Design review of a minibinder against a transglycosylase SLT domain-containing protein

Target, from a Candidatus Parcubacteria bacterium: MVSAGFVNTTDIDTTASQNNIISTSTEIVSTSTIKTKTNSGVASKVKVYFSDAPIMQKIAYCESRNRQYSKDGSTLRGVVNSRDVGIFQVNEKYHLSDSKKMGIDIHTVDGNLEYARHLYESQGTQPWSSSRPCWGNYEKLAINK

Starting binder, 77 residues: NERREMIEKAREIVDEILAEMWEAVMDNMDEAEELLKKESGEEAEELEKRLDELEIIKQLIMQMQKKADEIFDELLQ

Computed backbone of the complex, before any changes:
């Protein structure tokens, strides 16, 4: 009756008689980091992370309304293009391999932000051109040619 | 070059229409999200369905923008 892999890491030899006190402490530490995947706090993280690039804050709102996850906790994906992932709708068909080489998981909040910054630094706003009608007035005010 | 200016003017008009369509969709999404803060049960389910429908419309607008850009890029070659 062995679960593969995960059971192998349970060499914890905790006796039941001490579990009330030790289990409570251990469970609090263990469970506080694995709660539900939610979009709570994503808007604030975007605002802080891109405080130096306000246009990216607007882009995140336009692309996903600052959401990394669907309501059921799975990765948010584009309705028309299901390969678009998360806050910045990073298309994994084009970017998954490169993001993995960089050690970035675009399916997480922090990873989506980090990879979006990478794209912004290399290509500006071009990767999000299909949502330009939503954020483009902001770009016009900054620099207009 | 008068031809280029006419094409660029047409592009501006299309961009304005798309921006107005985007604004309408985003305003409706914001309204639905605001109502969701205080609704539950069947009303909340209806608002979630409305948000799902608005998301489809938003992404169709994004496809229209992409196609319009292709057309104007070709015309300006």
């Amino acid at each position: 009756m062995v679960s593969a892999g995960f059971v192998n890491t349970t060499d914890i030899d905790t006796t039941a008689s001490q579990n009330n006190i030790i289990s409570t402490s251990t469970e609090i530490v263990s469970t506080s980091t694995i709660k539900t995947k939610t979009n709570s706090g994503v808007a604030s993280k975007v605002k802080v992370y891109f405080s130096d690039a306000p246009i990216m804050q607007k882009i995140a709102y336009c692309e996903s309304r600052n959401r990394q996850y669907s309501k059921d906790g799975s990765t948010l994906r584009g309705v028309v293009n299901s390969r678009d992932v998360g806050i910045f709708q990073v298309n994994e068909k084009y970017h998954l391999s490169d993001s993995k080489k960089m050690g970035i998981d675009i399916h997480t909040v922090d990873g989506n932000l980090e990879y979006a910054r990478h794209l912004y630094e290399s290509q500006g706003t071009q990767p999000w051109s299909s949502s330009r009608p939503c954020w483009g007035n902001y770009e016009k005010l900054a620099i207009n040619k | 070059n008068e031809r280029r200016e006419m094409i660029e003017k047409a592009r501006e008009i299309v961009d304005e229409i798309l921006a107005e369509m985007w604004e309408a969709v985003m305003d409706n999404m914001d309204e639905a999200e605001e109502l969701l803060k205080k609704e539950s049960g069947e009303e909340a389910e209806e608002l979630e369905k409305r948000l799902d429908e608005l998301e489809i419309i938003k992404q169709l607008i994004m496809q229209m923008q992409k196609k319009a850009d292709e057309i104007f890029d070709e015309l300006l070659q």

The site ran from the target's Tyr61–Arg67 stretch, past a loop bearing Val79 and Val80, to Ser129–Cys134. The binder's first helix faced Tyr61, Arg65 and Pro133, and its second faced Arg67, the valines, Ser130 and Pro133. All structures and outcomes here were computed, and no affinity was measured. Each candidate was built from the running best, initially the starting binder, and compared with it.

With Glu33Ile + Glu55Lys, the modelled interface deteriorated sharply. The original glutamates had formed salt bridges with the target's Arg65 and Arg67, respectively, and the candidate could not be placed reliably. Removing both acids and adding a positive charge near the arginines probably spoiled the electrostatic match.

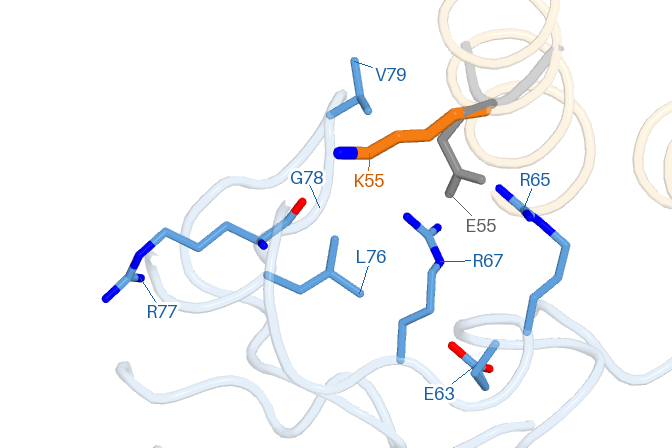
Glu55Lys, overlaid on the earlier pose near target Arg65, Arg67 and Val79, with the old side chain gray, the new one orange and target residues blue. In every panel, a dashed line is a polar contact in that particular model; the discussion ignores those that don't recur across predictions.

Glu23Lys + Gln65His was predicted to be strongly beneficial and became the running best. His65 kept the glutamine's packing against target Ser130 and Pro133 and added a hydrogen bond to the Ser129 backbone. Position 23 had no lasting contact in either form, so the histidine, whose flat ring suits a proline surface, seemed the likelier cause, though it was not tested alone.

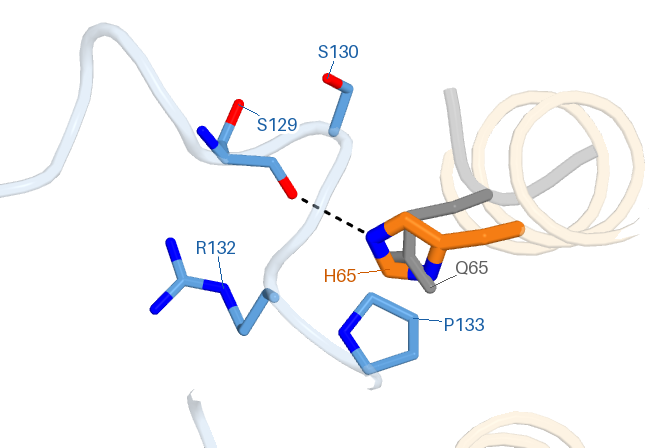
Gln65His beside target Ser129, Ser130, Arg132 and Pro133.

The predicted effect of Ala19Glu + Gln59Arg was negative. Position 19 still lay against target Pro133 and position 59 against Val80, so the contacts offered no explanation. Both changes did put charge beside nonpolar side chains, which may have been costly.

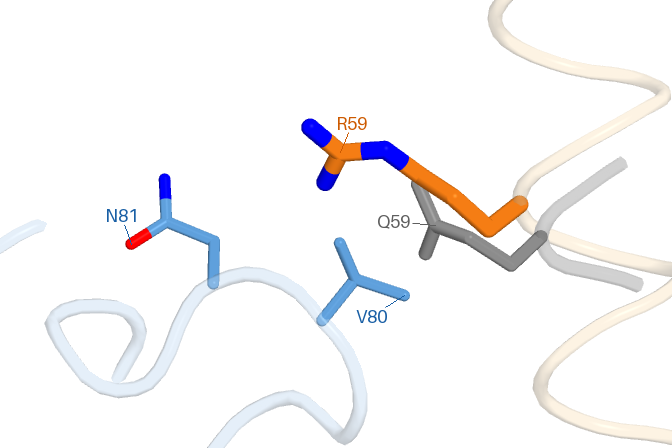
Gln59Arg beside target Val80 and Asn81.

Glu33Met + Glu55Asp was disfavored by the calculation. Met33 traded a salt bridge with target Arg65 for simple packing. The shorter Asp55 kept the glutamate's bridges to Arg65 and Arg67 but no longer reached Val79. Further off, binder His65 lost its hydrogen bond to Ser129, leaving several possible causes.

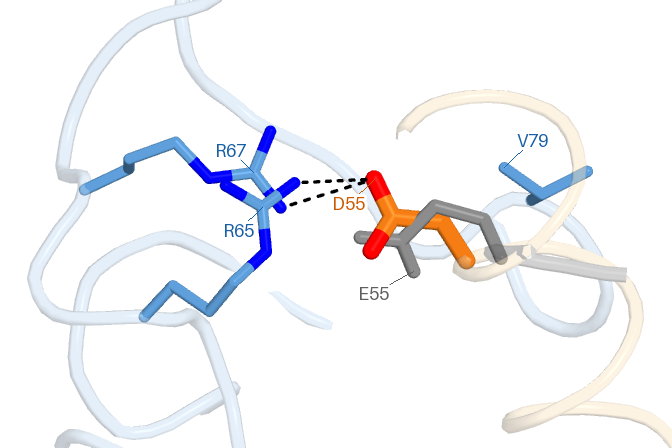
Glu55Asp beside target Arg65, Arg67 and Val79.

Met29Asp + Glu33Leu was predicted to be very harmful. Met29 had packed against target Arg65 while Glu33 paired with its charge. Swapping the nonpolar and acidic roles left no dependable pose, suggesting that the placement of the acid mattered.

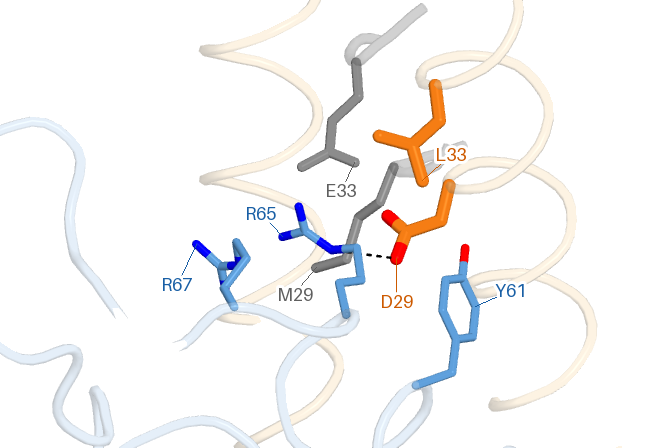
Met29Asp + Glu33Leu near target Tyr61, Arg65 and Arg67.

The modelled interface improved with Met62Lys + His65Tyr, which became the running best. Lys62 preserved the methionine's packing on target Ser130, and its amino group added a salt bridge to Glu63. Tyr65 gave up the hydrogen bond to Ser129, but its larger ring covered Arg132 as well as Ser130 and Pro133. Either gain could have contributed.

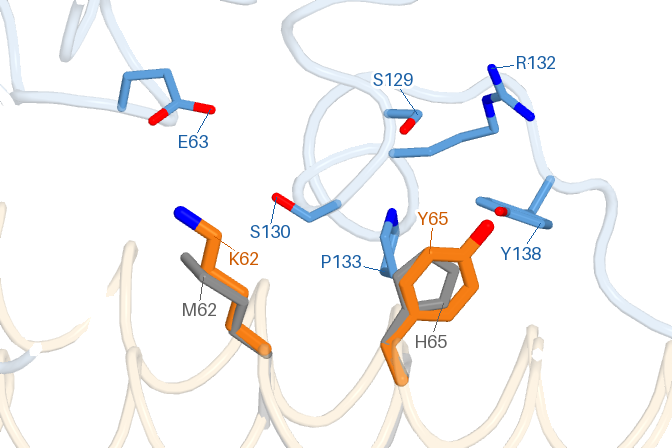
His65Tyr + Met62Lys beside target Glu63, Ser130, Arg132 and Pro133.

Glu16Gln + Met26Lys was predicted to be deleterious. Met26 had rested against target Tyr61, Cys62 and Arg65, whereas Lys26 retained only Tyr61. Position 16 merely grazed the target before and after, so lost packing and a positive charge near Arg65 were the more plausible causes.

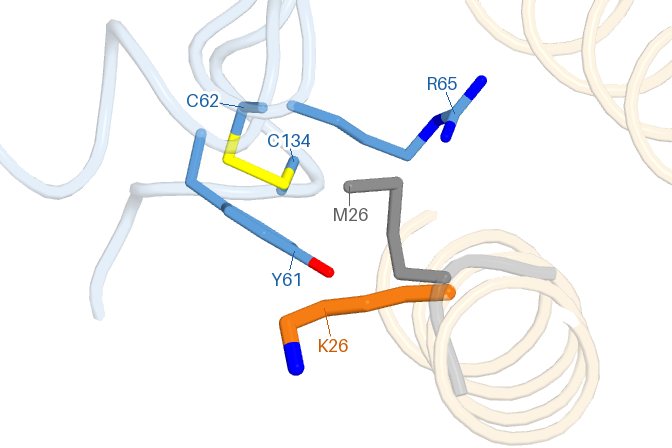
Met26Lys near target Tyr61, Cys62, Arg65 and Cys134.

The calculation disfavored Ala19Phe + Lys62Gln. Phe19 contacted target Asn137 in place of Pro133. Gln62 still packed on Ser130 and hydrogen-bonded to it, but the salt bridge to Glu63 was gone. New polar contacts from binder Asp52 and Gln59 did not compensate. The result was consistent with a useful charge pair at 62, without isolating it.

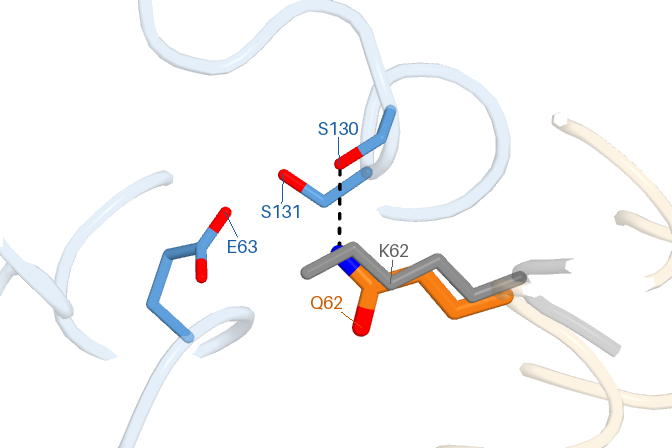
Lys62Gln near target Glu63, Ser130 and Ser131.

For Glu16Leu + Tyr65Gln, the predicted effect was negative. Leu16 gained packing on target Tyr138, but returning position 65 to glutamine lost the Arg132 contact, and binder Lys66 left Ser130. The flexible amide probably covered this patch less well than a ring.

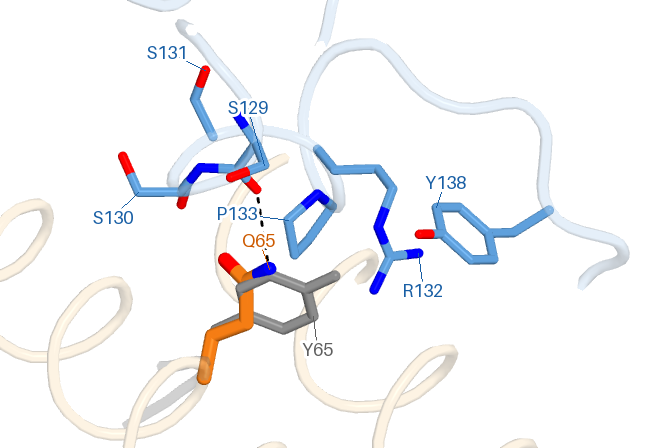
Tyr65Gln near target Ser130, Arg132 and Pro133.

Ala19Tyr + Trp22Met was predicted to be neutral, and the running best stayed. Tyr19 reached target Tyr138 in place of Pro133. Met22 kept the tryptophan's contacts with Pro133 and Cys134 but lost Ser131, which binder Lys62 picked up. A smaller hydrophobic residue thus seemed adequate at 22, at least alongside Tyr19.

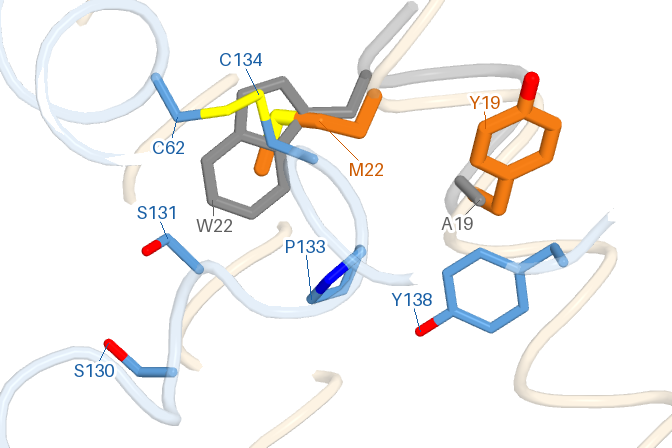
Trp22Met + Ala19Tyr near target Ser131, Pro133, Cys134 and Tyr138.

Ala19Met + Glu33Arg made the modelled interface deteriorate greatly. Met19 kept target Pro133 and added Asn137, but Arg33 put a positive charge next to target Arg65, where a salt bridge had been. The binder shifted, plausibly through that repulsion.

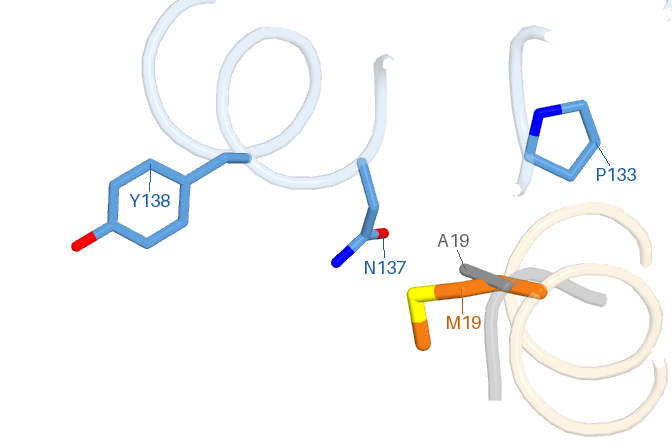
Ala19Met near target Pro133, Asn137 and Tyr138.

Glu55Tyr + Lys58Arg was strongly disfavored by the calculation. Tyr55 kept contact with target Val79 but lost the salt bridges to Arg65 and Arg67, although binder Asp30 now paired with Arg65. Arg58 maintained the lysine's hydrogen bonds to the backbone of target Cys62 and Glu63. The bulkier side chains may have fitted poorly, but the contacts did not establish this.

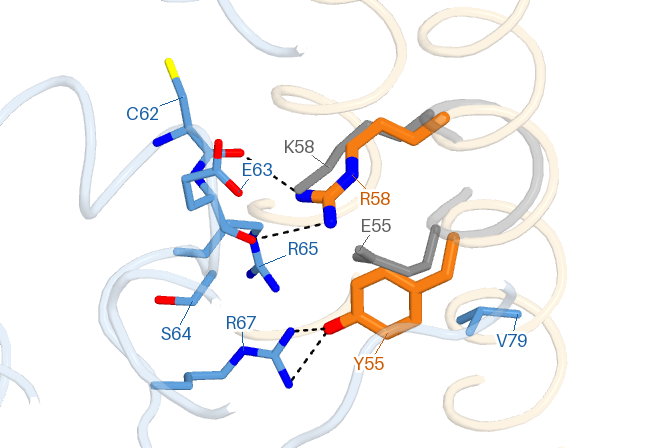
Glu55Tyr + Lys58Arg near target Cys62, Glu63, Arg65, Arg67 and Val79.

Asp30Gln + Glu48Asp was predicted to be harmless but offered no gain, and was not kept. As the pose moved, Gln30 lost the aspartate's hydrogen bond to target Tyr61 and only brushed the ring. Asp48 packed and formed a salt bridge with Lys71, which Glu48 had hardly reached. The gain and loss may have cancelled.

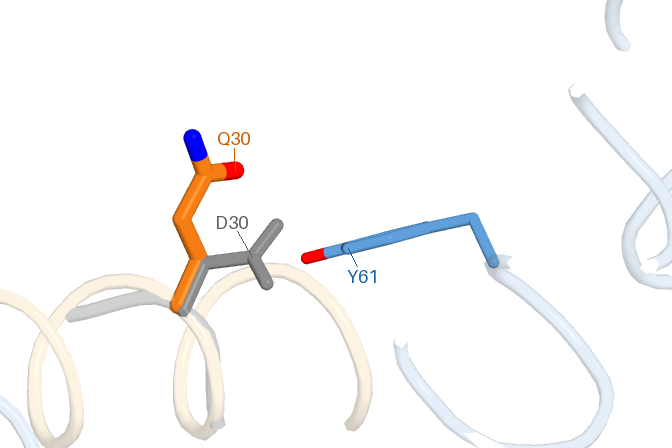
Asp30Gln beside target Tyr61, with the old binder overlaid on the new pose.

The predicted effect of Glu55Leu + Lys66Ile was negligible, leaving the running best in place. Leu55 lost the bridges to both target arginines but still packed on Val79, and Ile66 took over the lysine's contact with Ser130. Binder Asp30 again paired with Arg65. An acid at 55 was therefore dispensable in this combination, perhaps because leucine suited the neighboring valine.

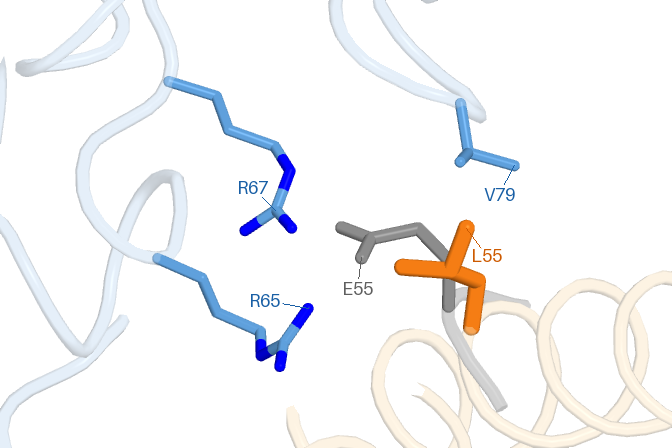
Glu55Leu near target Arg65, Arg67 and Val79.

Met29Phe + Glu55Met was predicted to be highly deleterious. Phe29 still packed on target Arg65, while Met55 retained Val79 without the salt bridges, and binder Met26 lost target Cys62. Since leucine had been tolerated at 55, lost charge alone seemed an insufficient explanation. The rigid ring at 29 or the absence of a replacement bridge from Asp30 may have contributed.

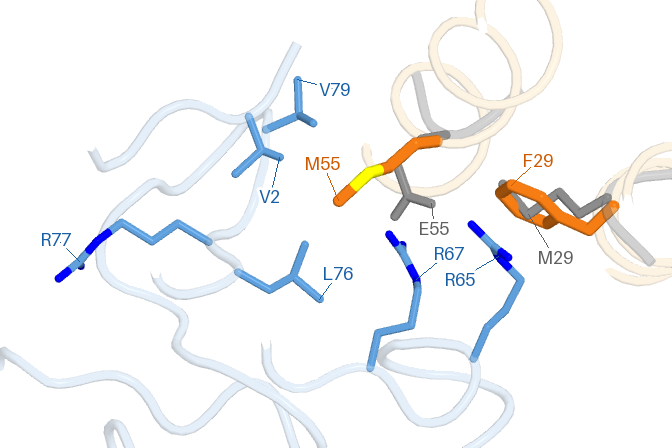
Glu55Met + Met29Phe near target Arg65, Arg67 and Val79.

Glu20Arg + Met26Phe left the modelled interface essentially unchanged and was not carried forward. Position 20 stayed clear of the target. Phe26 kept the methionine's contacts with target Tyr61, Cys62 and Arg65 and added Cys134, while binder Asp30 switched from Tyr61 to Arg65. This patch apparently accepted a larger nonpolar group.

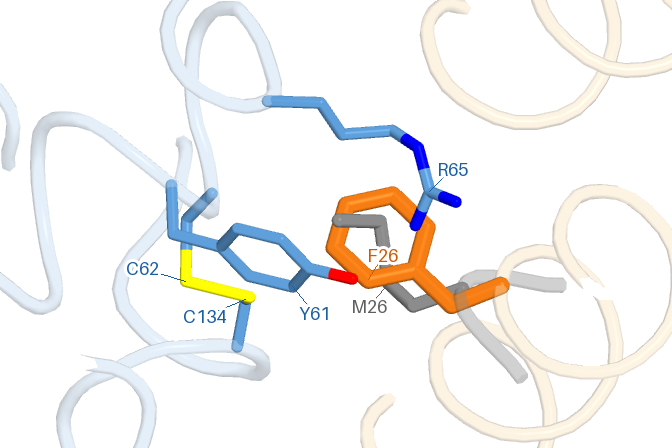
Met26Phe beside target Tyr61, Cys62, Arg65 and Cys134.

Ala19Gly + Glu33Asp was predicted to be harmful. Asp33 preserved the salt bridge to target Arg65, but without the alanine's methyl group, position 19 scarcely met Pro133. Lost packing, glycine's weak helix preference or the shorter acid's geometry could each have been responsible.

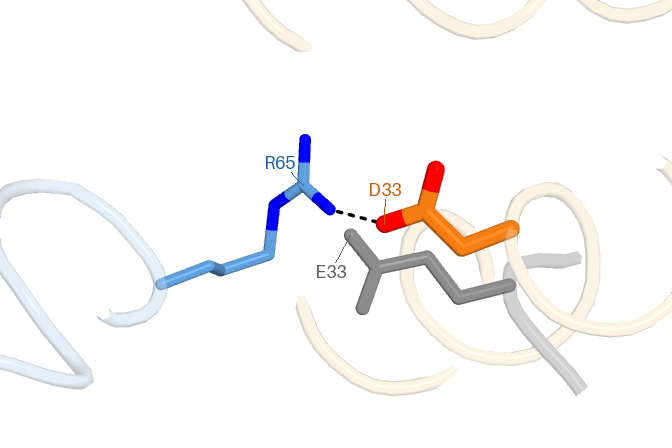
Glu33Asp beside target Arg65.

Asp15Asn + Tyr65Asp had a large negative predicted effect. Neither residue at 15 made a steady contact. Asp65 held on to target Pro133 but lost the tyrosine's packing on Ser130 and Arg132, and formed no salt bridge with that arginine. Binder Lys66 also left Ser130. Broad coverage seemed to serve this patch better than a short acid.

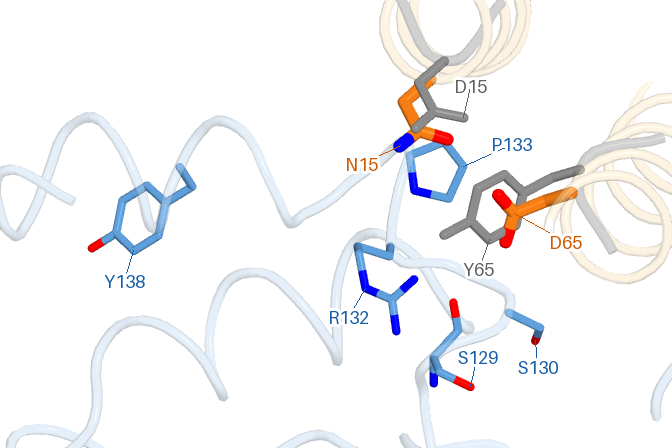
Tyr65Asp + Asp15Asn, shown with target Ser130, Arg132 and Pro133.

Glu16Lys + Glu20Lys was predicted to be neutral and was not adopted. Lys16 packed on target Tyr138, where the glutamate had only skimmed Lys140, and position 20 remained out of contact. Tolerance of both charge reversals suggested that this edge contributed little.

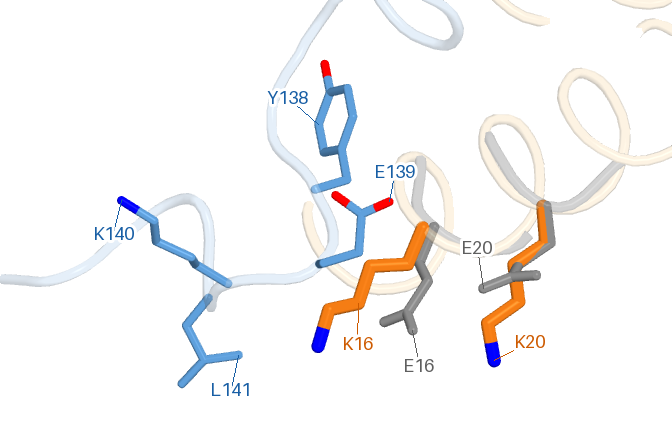
Glu16Lys + Glu20Lys near target Tyr138, Glu139, Lys140 and Leu141.

The best design overall carried Glu23Lys + Met62Lys + Gln65Tyr. Its interface was modelled with confidence and was predicted to be far better than that of the starting binder.

Final sequence: NERREMIEKAREIVDEILAEMWKAVMDNMDEAEELLKKESGEEAEELEKRLDELEIIKQLIKQMYKKADEIFDELLQ

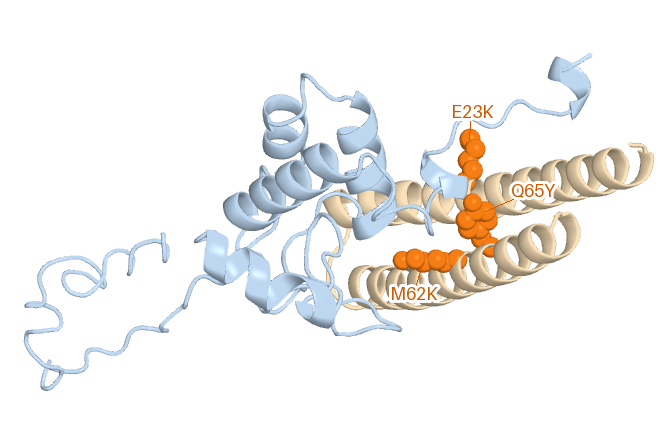
The final complex, with the target pale blue, the binder pale orange and side chains that differ from the start as orange spheres.

The predictions favored a ring at binder position 65, such as tyrosine lying across target Ser130, Arg132 and Pro133, together with lysine at 62 to reach target Glu63. Around target Arg65 they favored glutamate at 33, methionine at 29 and a nonpolar residue, methionine or phenylalanine, at 26. Every candidate that replaced Glu33 fared worse, even with aspartate. Glutamate at 55 served both target arginines and Val79, with leucine the only replacement found in a neutral candidate.

The rest of the modelled interface rested on binder Ala19 and a hydrophobic residue at 22 against target Pro133, Lys58 against the Cys62–Glu63 backbone, and Gln59 against the valines. Binder positions 16 and 20 appeared permissive, and 30, 48 and 66 each tolerated a change. The calculations argued against positive charge facing target Arg65 and Arg67, against trading the packing at 26, 29 or 65 for the polar side chains tried there, and against glycine at 19. Because all changes came in pairs, these preferences for individual positions remained inferences.